# Side-chain substitutions in a nanobody against a Bifidobacterium surface protein

The target, a bacterial surface protein from Bifidobacterium scardovii: MTSVTVTAPNGGAAPTNVQVGKTIGLGAQATWSDEHTSMAEADAWTSKDKGVATVDAKGVVTGVAAGTARINATINGITSPDLSITVSAPAGA

The starting nanobody, numbered sequentially along its chain: QVQLQESGGGLVQAGSSLRLACAATGSISSFYNMGWYRQAPGKQRGMVAIILYDGDAHYADSVKGRFTISRDNAKNTVYLQMNSLKPEDTATYYCHAVPEGDYYYYDNNEDYWGQGTQVTVSS

The predicted pose of the binder on its target:
């Protein structure tokens, strides 16, 4: 395994937006030395901006406050690039 | 159809406590997260507290240490214990909940809001 990428739960482009109080799901994709890819269960999910968004052990992101959160996944000690998620205020009024 | 019903608001003096409750009525559903939001006249609605299905809780900085969110998943009910109330806590408080789905959430656009309960804190 040579790299990890954050994706949608079943592969494909990761979602990048969530409203405060709502959730979105993420998946982790491993790339191997022969360049094939497979979905994998991440060993860890990390939010670098927990005051803006959190992520649970299953890759479910919750929006906490308006702003931008950086989220990554780790598989077998290999950490993905950060995914930037924009958290928007609740649709009010 | 699910409806959220808030209770426990009122007029109190500064330093007092109140406990808000929000119960779901209608079709039985499970919620992934529930929360409390507030809106004062002329302000935007702001997050007060959010609690996840596993009990993990998040608070606005202005209420940390004074407010405690909790939930009873069997009753689909969320509570907000508000201690050491200040005049700046005066607002309409709204309950919010997001339905539980498969663990592979894509975009869950369905959510529910209560009609609000007034909390007024006088000096």
């Amino acid at each position: 395994m040579t790299s990890v990428t954050v994706t949608a739960p079943n592969g494909g482009a990761a979602p990048t937006n969530v409203q405060v109080g709502k959730t979105i799901g993420l998946g982790a994709q491993a790339t191997w030395s022969d360049e094939h890819t497979s979905m994998a269960e991440a060993d860890a999910w990390t939010s670098k901006d927990k005051g803006v968004a959190t992520v649970d052990a299953k890759g479910v992101v919750t929006g906490v406050a308006a702003g931008t959160a950086r989220i990554n996944a780790t598989i077998n000690g290999i950490t993905s690039p950060d995914l930037s998620i924009t958290v928007s205020a609740p649709a009010g009024a | 159809q699910v409806q959220l019903q808030e209770s426990g608001g009122g007029l109190v003096q500064a330093g007092s406590s109140l406990r808000l409750a929000c119960a779901a009525t209608g079709s039985i559903s499970s919620f992934y997260n529930m929360g409390w939001y507030r809106q004062a006249p002329g302000k935007q609605r702001g997050m007060v507290a959010i609690i996840l299905y596993d009990g993990d809780a998040h608070y606005a900085d202005s209420v940390k240490g004074r407010f405690t969110i909790s939930r009873d998943n069997a009753k689909n009910t969320v509570y907000l214990q508000m201690n050491s109330l200040k005049p700046e806590d005066t607002a309409t408080y709204y309950c919010h909940a997001v339905p539980e789905g498969d663990y592979y959430y894509y975009d869950n656009n369905e959510d529910y809001w209560g009609q609000g309960t007034q909390v007024t804190v006088s000096s």

All structures and effects on binding described here are computational predictions, not measurements.

1. Problem: With the starting nanobody as the reference, what does Y105Q in CDR3 do? Solution: Computed binding is essentially unchanged, so the reference stays. Y105 only grazes the target's P9, and glutamine finds no lasting partner. Elsewhere, the binder's M47 gains contact with target V64, while its N33 loses a hydrogen bond to the backbone of target G21. The ring at 105 seems to contribute little.

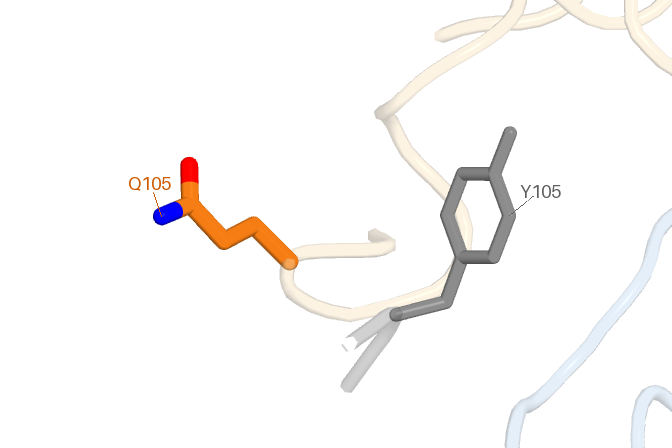
Y105Q with the old binder overlaid on the new pose, the old side chain in gray and the new in orange; target residues, blue in these close-ups, are too distant to appear. Only one of the repeated predictions is pictured each time, with dashes for its possible hydrogen bonds; the description keeps to bonds found in a majority of the models.

2. Problem: How does H58F in CDR2 affect the design? Solution: The mutant is predicted to bind better and becomes the reference. Both rings rest against the target's T54 and V64, so no new partner explains the gain. Phenylalanine is less polar than histidine, which probably suits the methyl groups of these two residues.

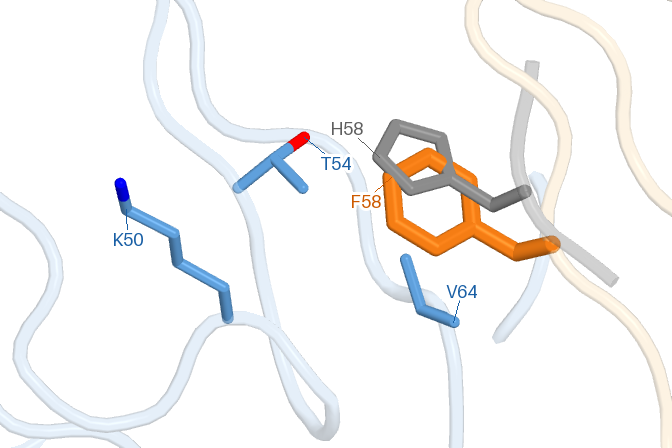
H58F beside target K50, T54 and V64.

3. Problem: What happens with Y32I in CDR1? Solution: Computed binding goes down sharply, and Y32 is kept. The tyrosine lies against the target's T23 and V60 and hydrogen-bonds to its D56. With isoleucine, the binder cannot be placed reliably. Both ring and hydroxyl may matter, since this substitution removes them together.

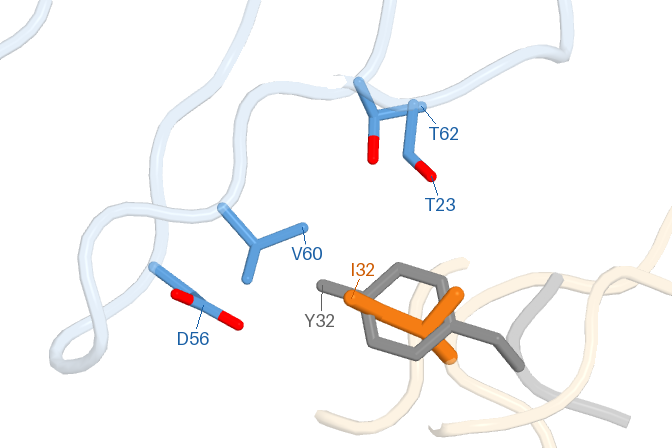
Y32I with target T23, D56, V60 and T62.

4. Problem: What is the effect of F58V in CDR2? Solution: It is expected to hurt badly, so F58 stays. The phenylalanine covers target T54 and V64, whereas the valine mutant has no trustworthy bound arrangement. Valine is also nonpolar, but probably too short to span that surface.

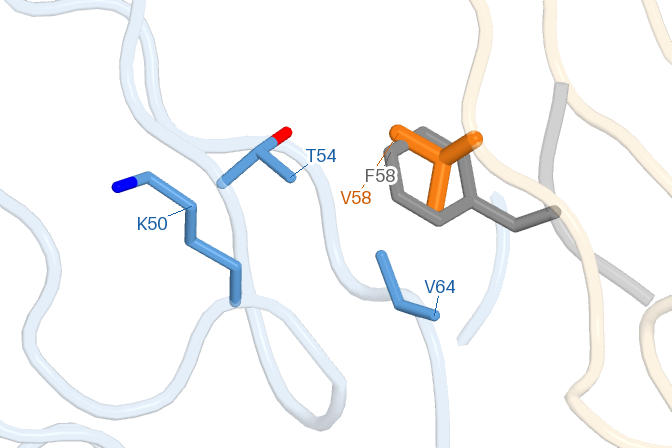
F58V near target K50, T54 and V64.

5. Problem: How does N33V in CDR1 fare? Solution: Computed binding goes up, and this mutant is the new reference. Asparagine hydrogen-bonds to the backbone of target G21, while valine merely brushes G21 and T23. These contacts do not explain the gain. One possibility is that the hydrogen bond fails to repay the cost of taking a polar amide out of water.

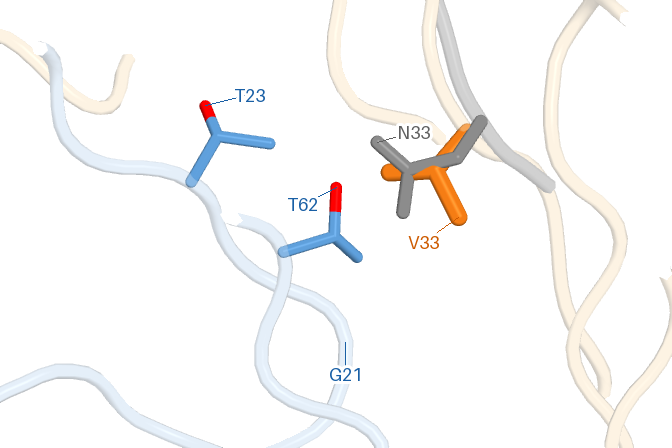
N33V among target G21, T23 and T62.

6. Problem: What does L52I do in CDR2? Solution: The mutant is a better predicted binder, and I52 joins F58 and V33 in the reference. Leucine touches the target's T62, and isoleucine keeps that contact while also reaching T54. The two side chains are isomers, so the benefit probably comes from shape: branching closer to the backbone seems to fit these threonines better.

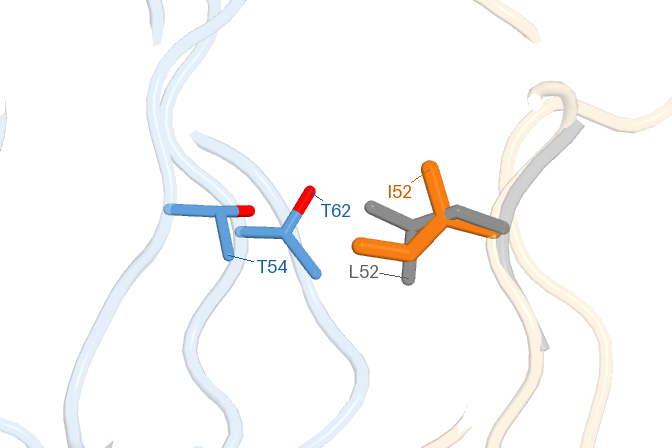
L52I alongside target T54 and T62.

7. Problem: What follows from Y103R in CDR3? Solution: The substitution is computed to be unfavorable and is dropped. In the reference, Y103 hydrogen-bonds to target T23 and lies across T23, I24, G25 and V60. Arginine only skims the target's P9, G25, L26, K58 and V60. Its flexible, charged chain appears to be a poor replacement for a flat ring on this uncharged patch.

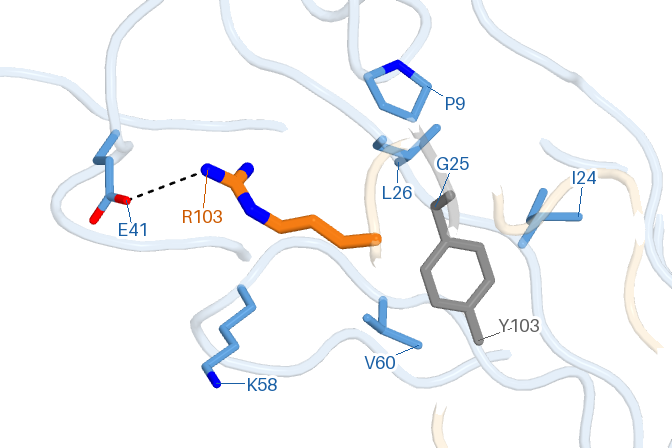
Y103R with target P9, I24, G25, L26, E41, K58 and V60.

8. Problem: And Y103S, at the same position? Solution: This mutant is predicted to bind worse, leaving the reference unchanged. Serine has a hydroxyl, like tyrosine, but holds no stable contact with the target, presumably for lack of reach. The binder's I52 also loses target T54, and its Y104 loses target N10.

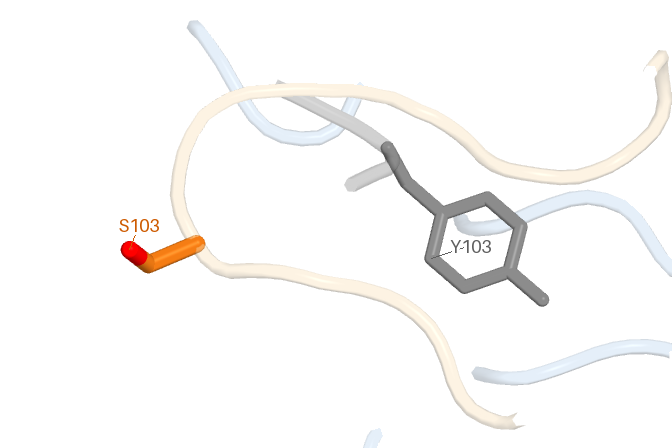
Y103S with the old binder overlaid on the new pose and no target residue near enough to draw.

9. Problem: How does Y103Q compare with the reference? Solution: Computed binding falls, and the tyrosine stays. Glutamine is longer than serine and can form hydrogen bonds, yet it settles on no target residue. The binder's neighboring Y104 also lets go of target P9 and N10. This suggests that the ring at 103 helps position the surrounding loop.

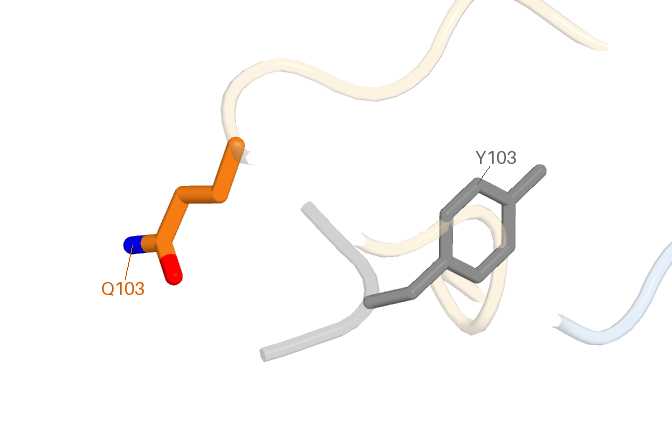
Y103Q with the old binder overlaid on the new pose and no target residue within drawing range.

10. Problem: What about Y103P? Solution: Proline is expected to hurt and is not adopted. In place of the tyrosine's broad contact and hydrogen bond, it makes only a glancing touch on target P9. The binder's Y106 picks up target G25, but its I52 loses T54 and its Y104 loses P9. Arginine, serine, glutamine and proline all lack an aromatic face, the likeliest common reason for their results.

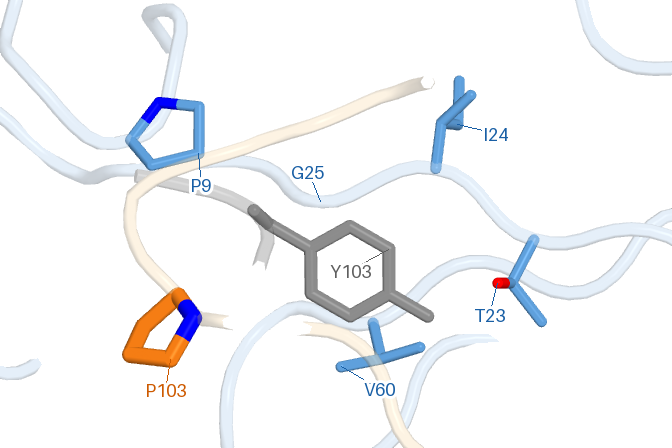
Y103P with target P9, T23, I24, G25 and V60.

11. Problem: What does H96D in CDR3 do? Solution: The mutant is a poorer predicted binder, so H96 remains. Histidine sits at the edge of contact with target G21 and K22. Aspartate forms a salt bridge with K22, while the binder's I52 loses target T54. The binder's D111 already pairs with that lysine, so a second carboxylate may add little while being costly to remove from water.

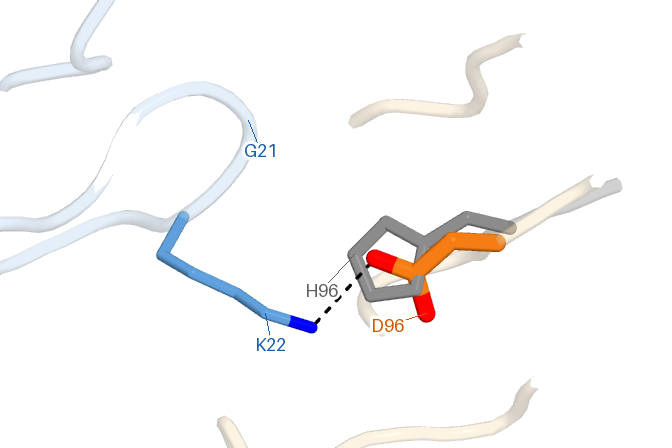
H96D next to target G21 and K22.

12. Problem: How does F58Y in CDR2 turn out? Solution: Computed binding goes down, and F58 is retained. Tyrosine still meets target T54 and V64, but the binder's I52 no longer reaches T54. The only chemical difference is a hydroxyl, which gains no hydrogen bond to the target and may nudge CDR2 out of place.

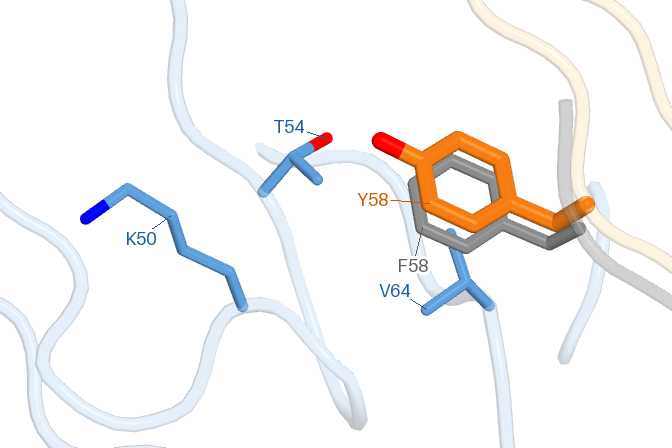
F58Y beside target K50, T54 and V64.

13. Problem: What is the result of V33P in CDR1? Solution: It is computed to be strongly unfavorable and is set aside. In the present reference, V33 rests on target T62, and proline touches both T62 and T23. However, the binder loses the hydrogen bonds from Y32 to target D56 and from Y103 to target T23, along with I50's contact with target G21. Proline's constrained backbone may distort CDR1 and unsettle its neighbors.

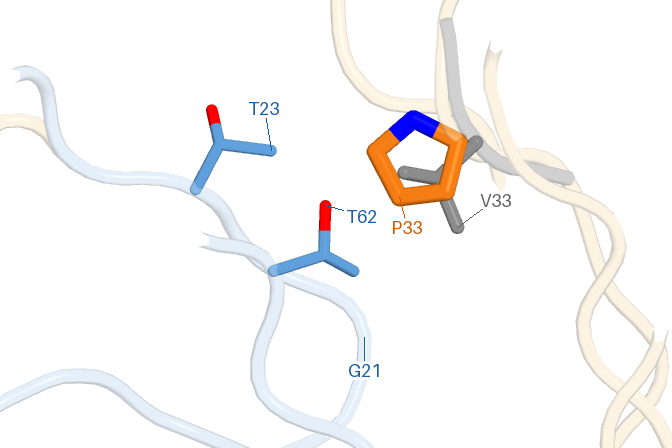
V33P with target G21, T23 and T62.

14. Problem: What happens with I50Y in CDR2? Solution: The mutant is predicted to bind worse, so I50 stays. Isoleucine contacts target G21 and V64. Tyrosine instead meets T54 and V64 and hydrogen-bonds to the backbone of target K50, and the binder shifts. Its Y37 gains a hydrogen bond to the target's V64 backbone, and its F58 reaches K50. Its Y32, though, leaves target T23 and V60 and touches D56 without the hydrogen bond. The bulky ring seems to gain contacts at the expense of Y32's fit.

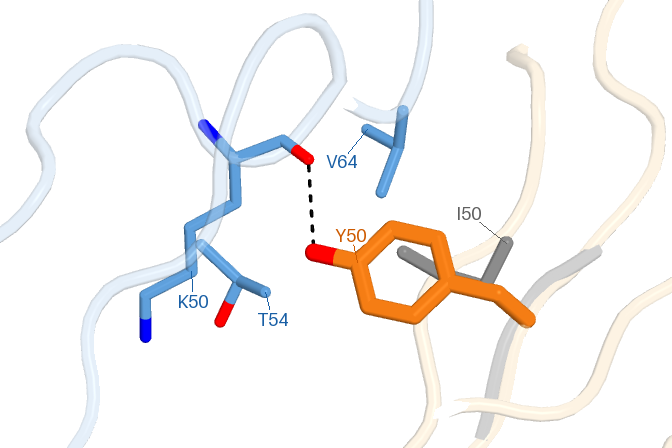
I50Y with the old binder overlaid on the new pose, showing target K50, T54 and V64.

15. Problem: How does I52S in CDR2 affect things? Solution: Computed binding drops steeply, and I52 is kept. Isoleucine spans target T54 and T62, but no dependable complex emerges with serine. Although threonines can form hydrogen bonds, these two seem to favor a well-shaped hydrocarbon over a small polar partner.

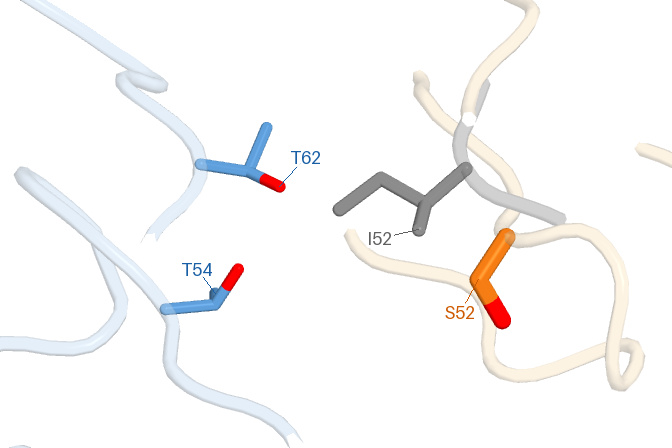
I52S near target T54 and T62.

16. Problem: What does V33N, a return to the starting residue, do now? Solution: It is expected to hurt considerably, so valine stays. Asparagine regains its hydrogen bond to the backbone of target G21 in place of valine's contact with T62. Meanwhile the binder's I50 loses target G21 and V64, and its Y103 loses the hydrogen bond to target T23. Valine may therefore matter mostly by letting other side chains sit well.

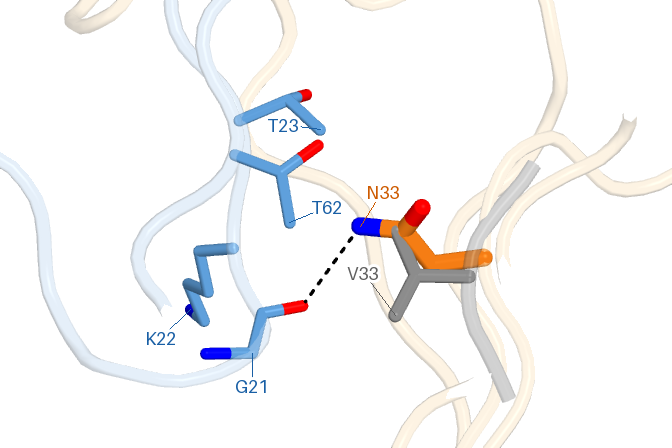
V33N with target G21, K22, T23 and T62.

17. Problem: How does F58L in CDR2 fare? Solution: The mutant is a much poorer predicted binder and is not carried forward. Phenylalanine's contact with target T54 and V64 gives way to a complex too uncertain to interpret. Leucine is larger than valine and fares similarly, suggesting that the site needs a flat ring as well as nonpolar character.

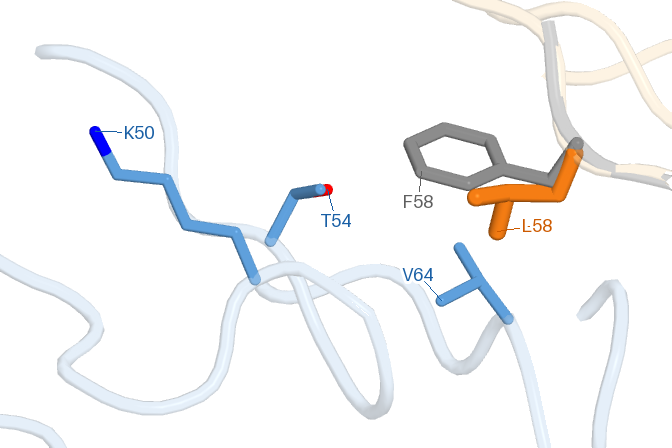
F58L overlaid on the earlier design's pose, with target K50, T54 and V64.

18. Problem: What is the effect of D111Q in CDR3? Solution: Computed binding goes down by a wide margin, and D111 remains. Aspartate lies against target K22 and forms a salt bridge with it. With neutral glutamine, the binder has no convincing placement. The lost charge is the likely cause, although the side chain also gets longer.

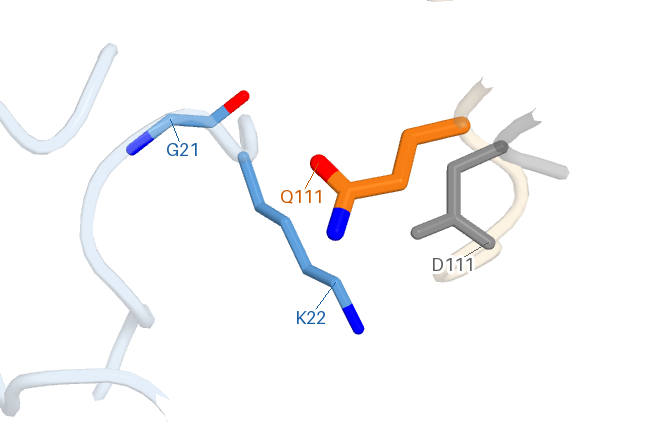
D111Q beside target G21 and K22.

19. Problem: What does F58W in CDR2 do? Solution: The mutant is predicted to bind far worse, and the reference stands. Tryptophan keeps contact with target T54 and V64, but the binder's I52 loses T54, and its Y103 loses both its packing and its hydrogen bond with target T23. The double ring is probably too large to fit without disturbing the rest of the interface.

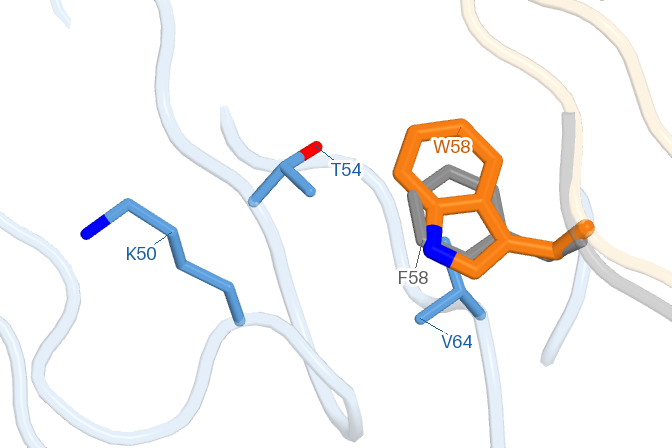
F58W with target K50, T54 and V64.

The best design is N33V+L52I+H58F. It is predicted to bind far better than the start, with moderate confidence in the modelled interface.

Its sequence: QVQLQESGGGLVQAGSSLRLACAATGSISSFYVMGWYRQAPGKQRGMVAIIIYDGDAFYADSVKGRFTISRDNAKNTVYLQMNSLKPEDTATYYCHAVPEGDYYYYDNNEDYWGQGTQVTVSS

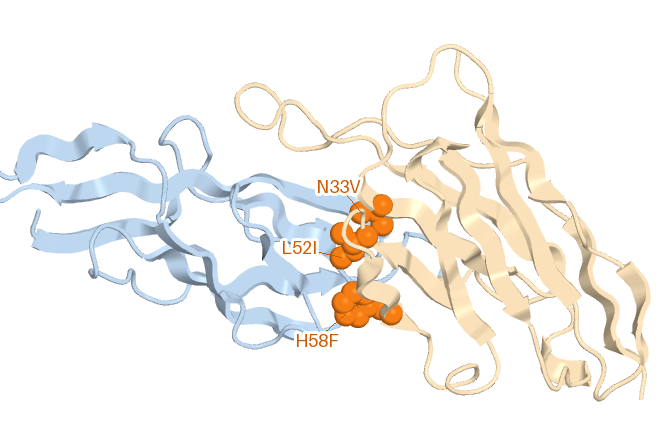
The whole final complex, with the target in pale blue, the binder in pale orange and the side chains that differ from the start as orange spheres.

So what does this target want from a binder? The predictions favor closely fitted nonpolar side chains over the target's T54, T62 and V64. On the binder, that means valine at 33, isoleucine at 50 and 52, and phenylalanine at 58. Position 58 is especially selective, with histidine, tyrosine, tryptophan, valine and leucine all computed to be poorer.

The predictions also favor keeping the binder's Y32 and Y103, whose rings lie on target T23 and V60 and which hydrogen-bond to D56 and T23, respectively. The binder's D111 supplies a negative charge for target K22. Its E100 pairs with target K58 and its Y104 rests on target P9 and N10, though neither position was varied.

The computed results argue against replacing the tyrosines at 32 and 103 with nonaromatic residues, putting proline or asparagine at 33, enlarging 50 to tyrosine, shrinking 52 to serine, neutralizing 111 or adding an acid at 96. On this surface, a new hydrogen bond or salt bridge is not expected to help when it costs the packing already in place.